Interviewer: Which surface of the target does the binder cover?

Designer: A helical face, with exposed hydrophobic side chains flanked by polar and charged ones. The target is a histidine kinase dimerisation/phosphoacceptor domain-containing protein from Bacteriovoracaceae. All structures and outcomes here are computed by a model, not measured.

Interviewer: The target sequence is: MSEEELKTLALEERTFLHDMSNHIVVAHGMATFALKVIKTNPNVDVKEVERLEKSISAINKMTELIQERRLLLHERS

The starting nanobody, our first parent, is: QVQLVESGGGLVQPGGSLRLSCAASGFTFSNYDMYWVRQAPGKGPEWLSHMNKDGSEIKYTDSVKGRFTISRDNAKNTLYLQMNSLKPDDTAVYYCVAQNIDGKPLLYWGQGTQVTVSS

The predicted pose of the binder on its target:
Amino acid sequence: MSEEELKTLALEERTFLHDMSNHIVVAHGMATFALKVIKTNPNVDVKEVERLEKSISAINKMTELIQERRLLLHERS
Amino acid sequence: QVQLVESGGGLVQPGGSLRLSCAASGFTFSNYDMYWVRQAPGKGPEWLSHMNKDGSEIKYTDSVKGRFTISRDNAKNTLYLQMNSLKPDDTAVYYCVAQNIDGKPLLYWGQGTQVTVSS
Repeated sequence: MSEEELKTLALEERTFLHDMSNHIVVAHGMATFALKVIKTNPNVDVKEVERLEKSISAINKMTELIQERRLLLHERS
Repeated sequence: QVQLVESGGGLVQPGGSLRLSCAASGFTFSNYDMYWVRQAPGKGPEWLSHMNKDGSEIKYTDSVKGRFTISRDNAKNTLYLQMNSLKPDDTAVYYCVAQNIDGKPLLYWGQGTQVTVSS
């Protein structure tokens, strides 16, 4: 792979990671606000709260993976 | 304790301008990527803009390009959104969002500030 091809691939990867981050921010906000509302209802099923909490945890794991990848791209650039 | 406090919202006529501020405390602001997100009545959140920690990379969603400008002042721990040529469709609650890039990359949200564009 030529040096120019490697630079193009790296730029594409940075763009992909930015796009992923934007979607994750929106998903995180939707889940966080929904959880806040659900927790104010004393009649809500505890399992529904747990499901939403697990969803937020998974979204946070996605942010960790993206950041690890961004750091690797920065180190090799 | 991480805190983000938006201000500068209000009622403005179509074609007008507003400048939103987001005051940050409880963390090292200069280590954080920053986002602006809005939520219009009855709609889901919409990502608007992103800026990396040193301001060297800035991105906008197409609907606000050319009208909105994100900026940051790391000495004042403040993020800004300059909004020009405002339209009724820009009516929403506006949130700033911070993400740590030097530690756990958790997302922190402000409380939001209301922007209403109406004649």

With each chain numbered sequentially, what touches what?

Designer: The binder's framework residues Pro45, Tyr95 and Trp109 cover target Val25, Val26, Gly29, Met30 and Phe33. CDR1 and CDR2 reach target Arg14, His18, Val25 and Arg70, while CDR3 extends from target Val25 and His28 across to Thr63, Glu64 and Gln67.

Interviewer: What happens with the binder replacements P105Y/L107T?

Designer: The modelled interaction gets far weaker. In the parent's CDR3, Pro105 lies against target Thr63, Glu64 and Gln67, its backbone hydrogen-bonding to Thr63, and Leu107 touches target Val25 and His28. The variant cannot be placed reliably, so its contacts are unknown.

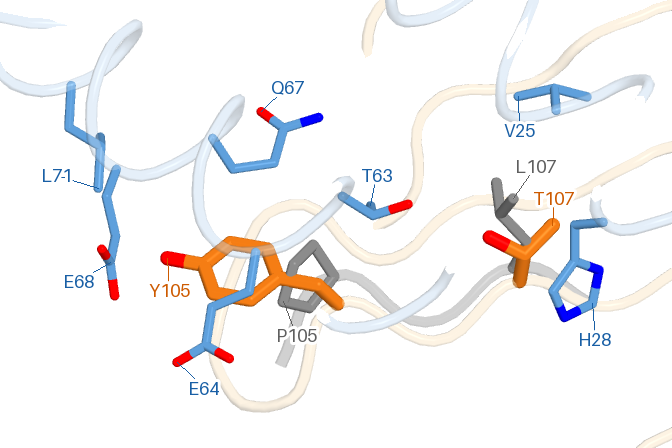
P105Y/L107T near target Val25, His28, Thr63 and Glu64, with old side chains gray, new ones orange and target residues blue. The close-ups each come from a single predicted structure, whose polar contacts are dashed; the text counts only contacts that most of the models share.

Interviewer: And Y35W/L107R?

Designer: Much weaker in the model, with no dependable pose. Tyr35 in CDR1 shares target Val25 with Leu107, and extra bulk or charge may disturb that hydrophobic contact.

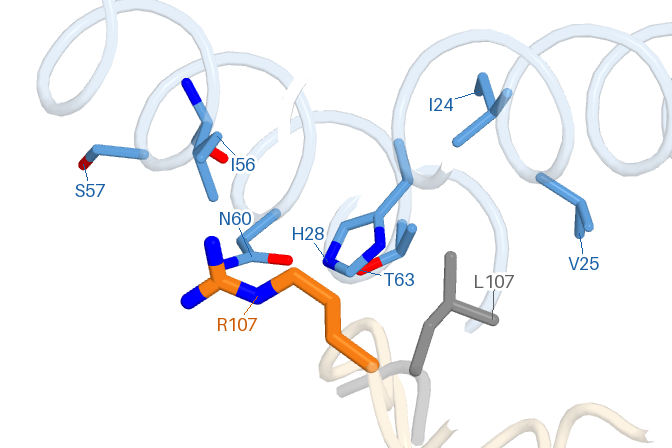
L107R near target Val25 and His28, with the variant laid onto the parent's pose.

Interviewer: What about K59Q/P105F?

Designer: The predicted interaction weakens sharply, and the placement is uncertain. Lys59 in CDR2 rests against target His18 in the parent. Glutamine removes its charge, while phenylalanine may crowd the proline's site.

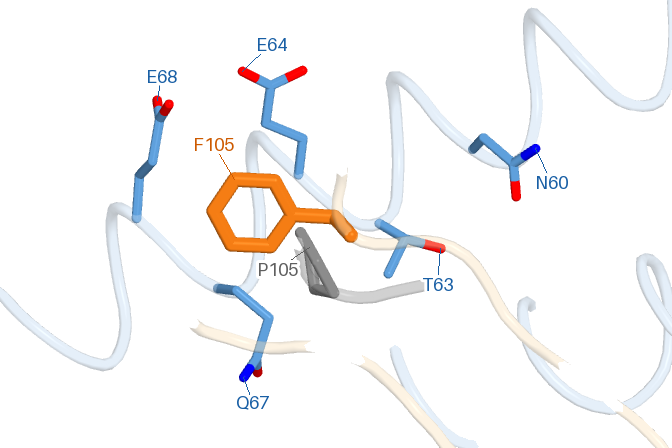
P105F near target Thr63, Glu64 and Gln67.

Interviewer: How does P105L/L107Q fare?

Designer: It gives a far weaker modelled interaction and no settled pose. Losing proline may loosen CDR3, and glutamine puts a polar group where leucine meets target Val25.

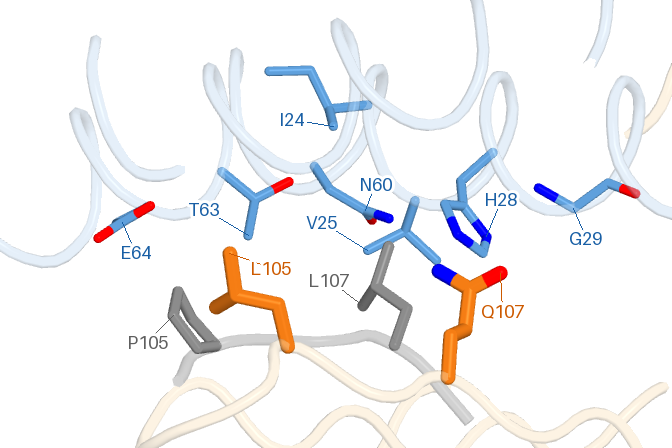
P105L/L107Q near target Val25, His28, Thr63 and Glu64.

Interviewer: Suppose we take Y35V/L107R.

Designer: Predicted binding is again much weaker, without a trustworthy pose. Arg107 now fares poorly beside both a larger and a smaller residue 35, which casts suspicion on it without isolating it.

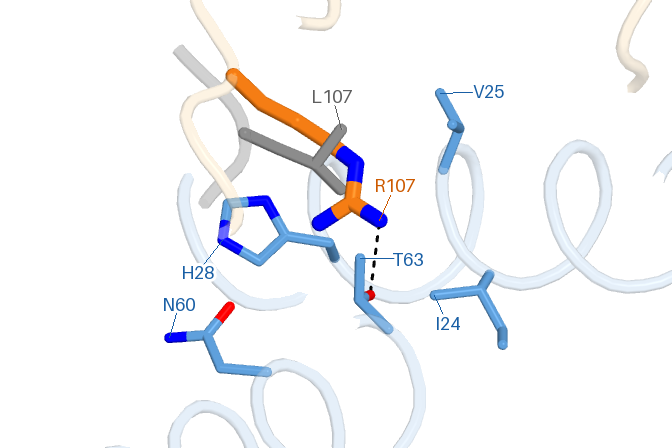
L107R near target Val25, His28 and Thr63.

Interviewer: And Y35V/K59T?

Designer: The modelled interaction is far weaker, the binder's position unresolved. Both side chains shorten, so they may fall short of target Val25 and His18.

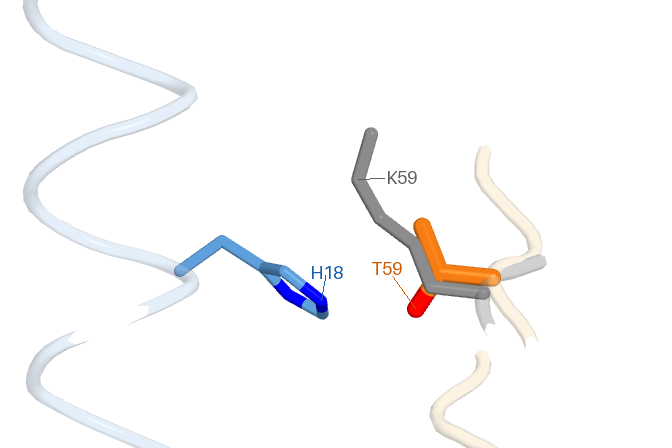
K59T beside target His18.

Interviewer: What does I101F/P105L do?

Designer: It weakens the predicted interaction. The parent's Ile101, in CDR3, meets target Gln67 through packing and a backbone hydrogen bond. Larger residues may fit poorly along this helix, though no reliable pose confirms that.

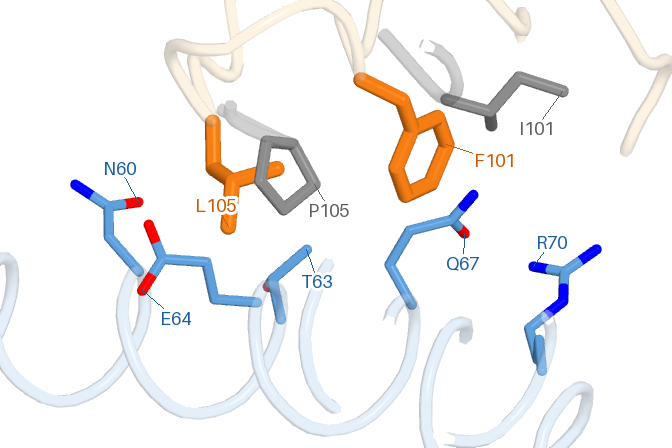
I101F/P105L near target Thr63, Glu64, Gln67 and Arg70.

Interviewer: How about Y35F/I101S?

Designer: Weaker in the model, with an uncertain pose. Phenylalanine drops the tyrosine's hydroxyl, and serine offers less surface to target Gln67. Either could matter.

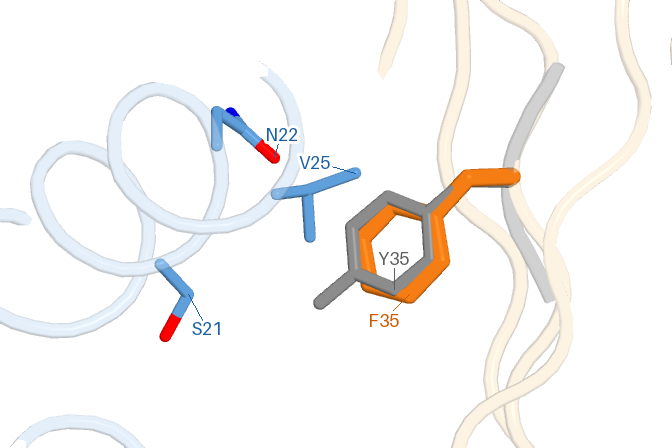
Y35F near target Ser21, Asn22 and Val25.

Interviewer: And Y35N/L107G?

Designer: The computed interaction becomes much weaker, and no clear arrangement emerges. Both replacements remove hydrophobic surface that covers target Val25, a plausible cause.

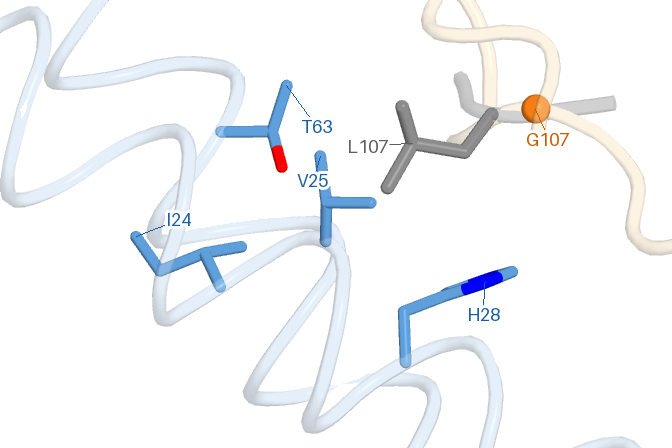
L107G near target Val25 and His28.

Interviewer: What comes of Y35R/K59W?

Designer: The modelled interaction gets stronger, and this variant becomes the parent. Arg35 keeps the tyrosine's contact with target Val25 and adds hydrogen bonds to target Ser21 and Asn22, although binder Trp47 loses its own bond to Asn22. Trp59 takes the lysine's place against target His18. Arginine's long stem and polar tip seem to suit this mixed patch, but tryptophan may contribute too.

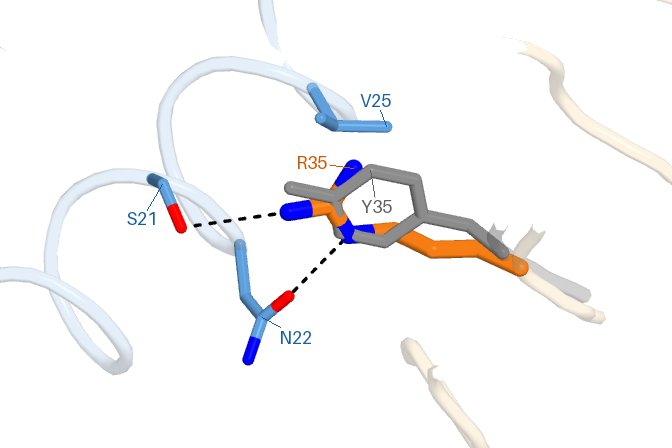
Y35R near target Ser21, Asn22 and Val25.

Interviewer: From that parent, what about V97F/I101P?

Designer: Predicted binding turns far weaker, with no credible pose. Val97 in CDR3 only grazes target Val25, while Ile101's backbone bonds to target Gln67. Proline restricts the backbone and lacks an amide hydrogen, so it may disrupt that arrangement.

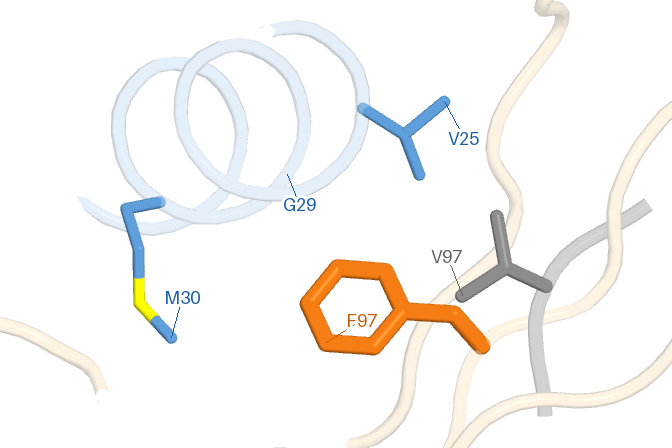
V97F near target Val25, Gly29 and Met30.

Interviewer: And V97F/L107Y?

Designer: The modelled interaction is weaker. Phe97 makes fuller contact with target Val25. Tyr107 leaves that valine, keeps target His28, and both touches and hydrogen-bonds to target Thr63. These contacts don't explain the decline.

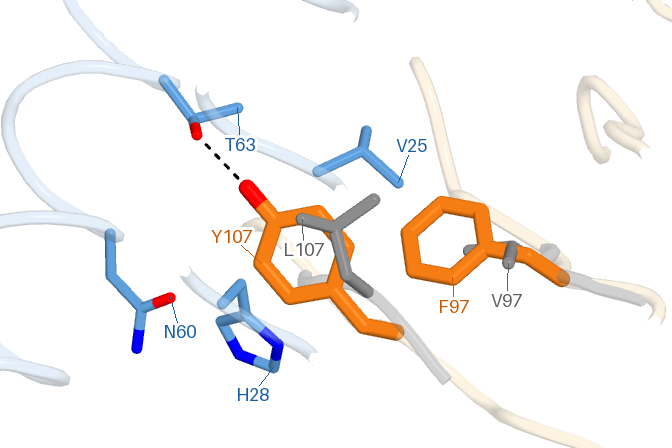
V97F/L107Y near target Val25, His28 and Thr63.

Interviewer: What happens with R35T/Q99N?

Designer: A much weaker predicted interaction, with the pose in doubt. Gln99 in CDR3 only brushes target Thr63, so the likelier cause is threonine's inability to span target Ser21, Asn22 and Val25 as arginine does.

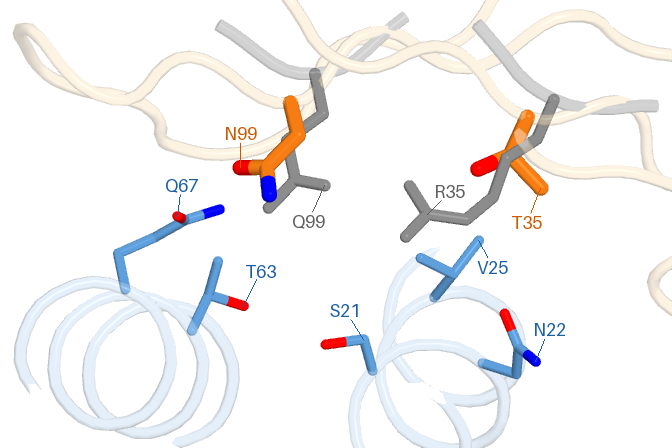
R35T/Q99N near target Ser21, Asn22, Val25 and Thr63.

Interviewer: And R35E/L107I?

Designer: In the model it binds far more weakly and finds no firm placement. Isoleucine is a mild change, whereas glutamate reverses the charge and cannot donate arginine's hydrogen bonds to target Ser21 and Asn22.

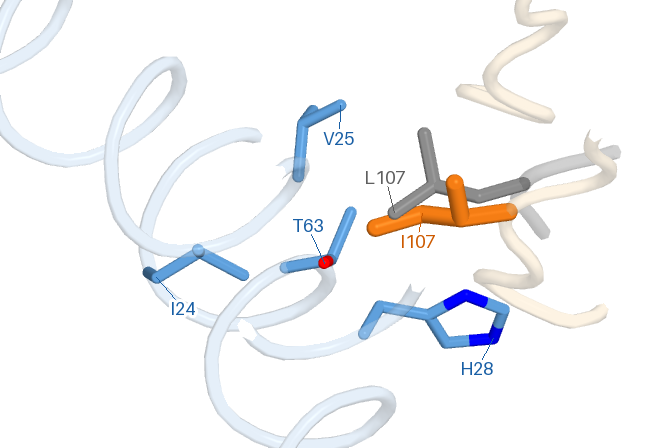
L107I near target Val25 and His28.

Interviewer: How does H50W/L107H do?

Designer: The computed interaction weakens. In CDR2, Trp50 still touches target His18 and reaches target Arg70, but loses His50's hydrogen bond to His18. His107 adds target Thr63 to the leucine's contacts, and binder Trp59 gains target Thr15. The lost bond may outweigh the extra packing.

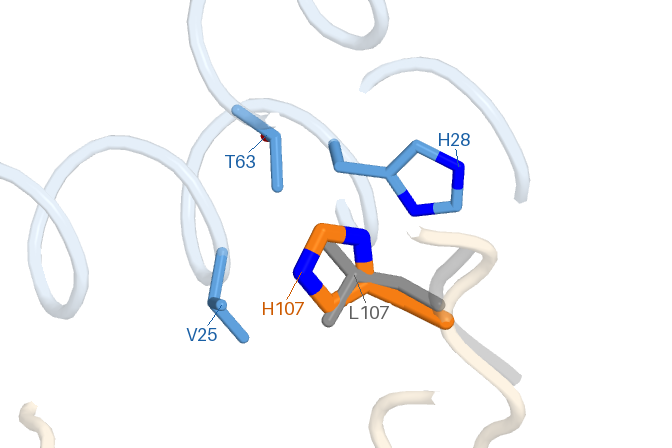
L107H near target Val25, His28 and Thr63.

Interviewer: What about P105A/L107I?

Designer: The modelled interaction is essentially unchanged, and the parent stays. Ala105 keeps target Thr63 and Glu64, and Ile107 keeps target Val25 and His28, though binder Glu57 loses its salt bridge to target Arg14. A small residue at 105 seems tolerable. So does Ile107, which points to Glu35 as the problem in R35E/L107I.

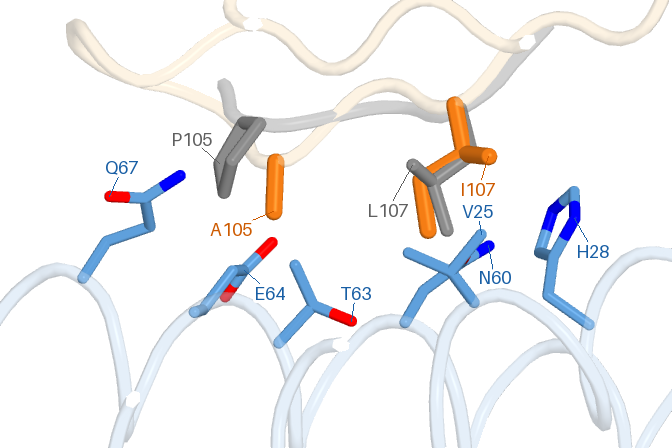
P105A/L107I near target Val25, His28, Thr63 and Glu64.

Interviewer: And E57D/V97D?

Designer: Far weaker by prediction, with no reliable pose. Aspartate shortens the CDR2 side chain that pairs with target Arg14, but that bridge has just looked dispensable. A charge at 97, near hydrophobic target Val25, is the likelier trouble.

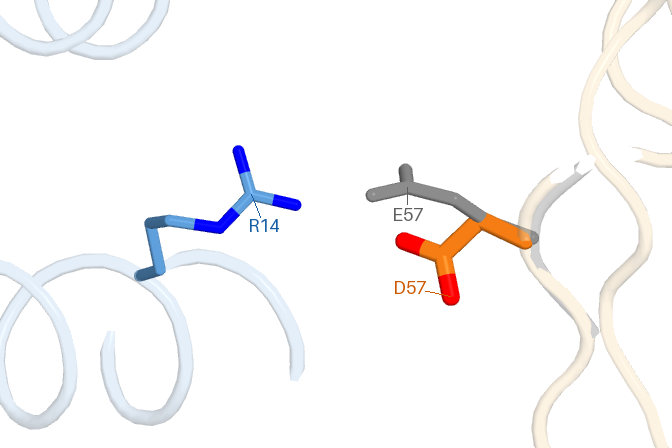
E57D beside target Arg14, with the variant laid onto the parent's pose.

Interviewer: What does I101L/L107T give?

Designer: A stronger modelled interaction, so both replacements carry forward. Leu101 lies against target Gln67 in place of isoleucine's backbone hydrogen bond, and Thr107 keeps target His28 while releasing Val25. The contacts don't clearly explain the gain. Thr107 also appears in the much weaker P105Y/L107T, so its companions evidently matter.

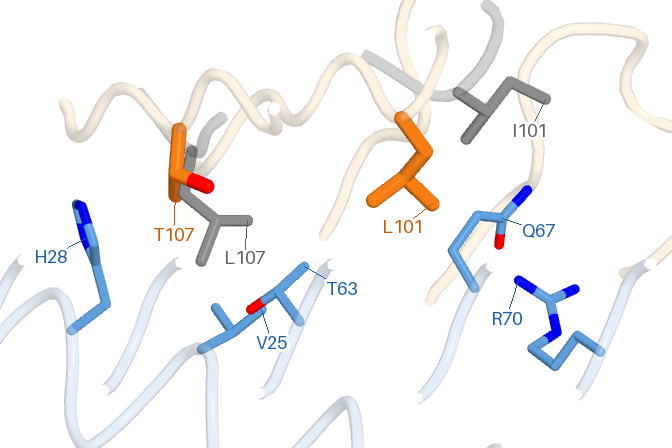
I101L/L107T near target Val25, His28 and Gln67.

Interviewer: And on this parent, R35L/P105K?

Designer: The predicted interaction becomes much weaker, and the binder has no convincing placement. Leucine cannot hydrogen-bond through its side chain to target Ser21 or Asn22, and lysine may be too long for the proline's site, despite target Glu64 nearby.

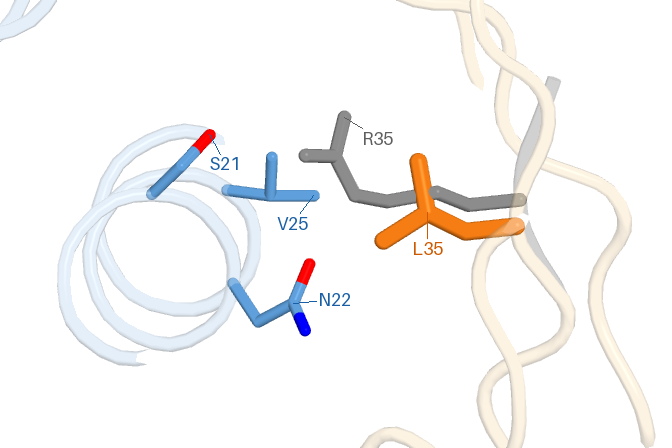
R35L near target Ser21, Asn22 and Val25.

Interviewer: Which design is best overall?

Designer: The one carrying Y35R/K59W/I101L/L107T. Its modelled interaction is far stronger than the starting design's, though the predicted interface is only moderately confident.

Its sequence is: QVQLVESGGGLVQPGGSLRLSCAASGFTFSNYDMRWVRQAPGKGPEWLSHMNKDGSEIWYTDSVKGRFTISRDNAKNTLYLQMNSLKPDDTAVYYCVAQNLDGKPLTYWGQGTQVTVSS

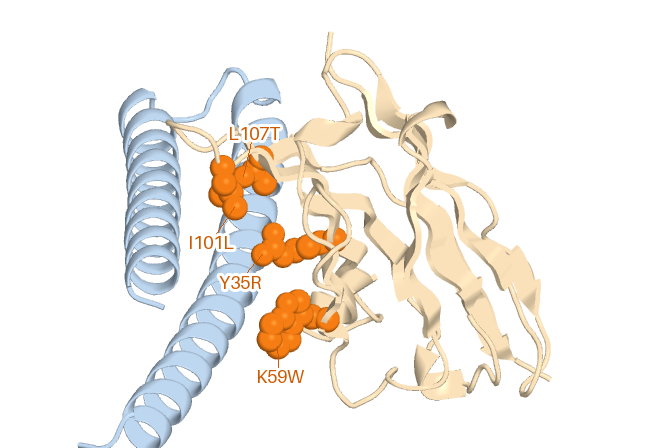
The final complex, with the target pale blue, the binder pale orange and side chains that differ from the start as orange spheres.

Interviewer: So what does this target want from a binder?

Designer: The predictions favor hydrophobic framework cover, with Pro45, Tyr95 and Trp109 over the target patch from Val25 to Phe33, although those positions are never varied. At binder position 35 they favor arginine, touching target Val25 while bonding to Ser21 and Asn22. Around target His18 they favor the binder's hydrogen-bonding His50 alongside aromatic Trp47 and Trp59. In CDR3 they favor leucine at 101 against target Gln67, compact proline or alanine at 105 against target Thr63 and Glu64, and a modest, uncharged residue such as threonine at 107 against target His28.

They disfavor giving up Arg35, larger residues at 105, aspartate or phenylalanine at 97, and arginine or aromatic rings at 107. Since every variant pairs its replacements, these preferences for individual positions remain inferences.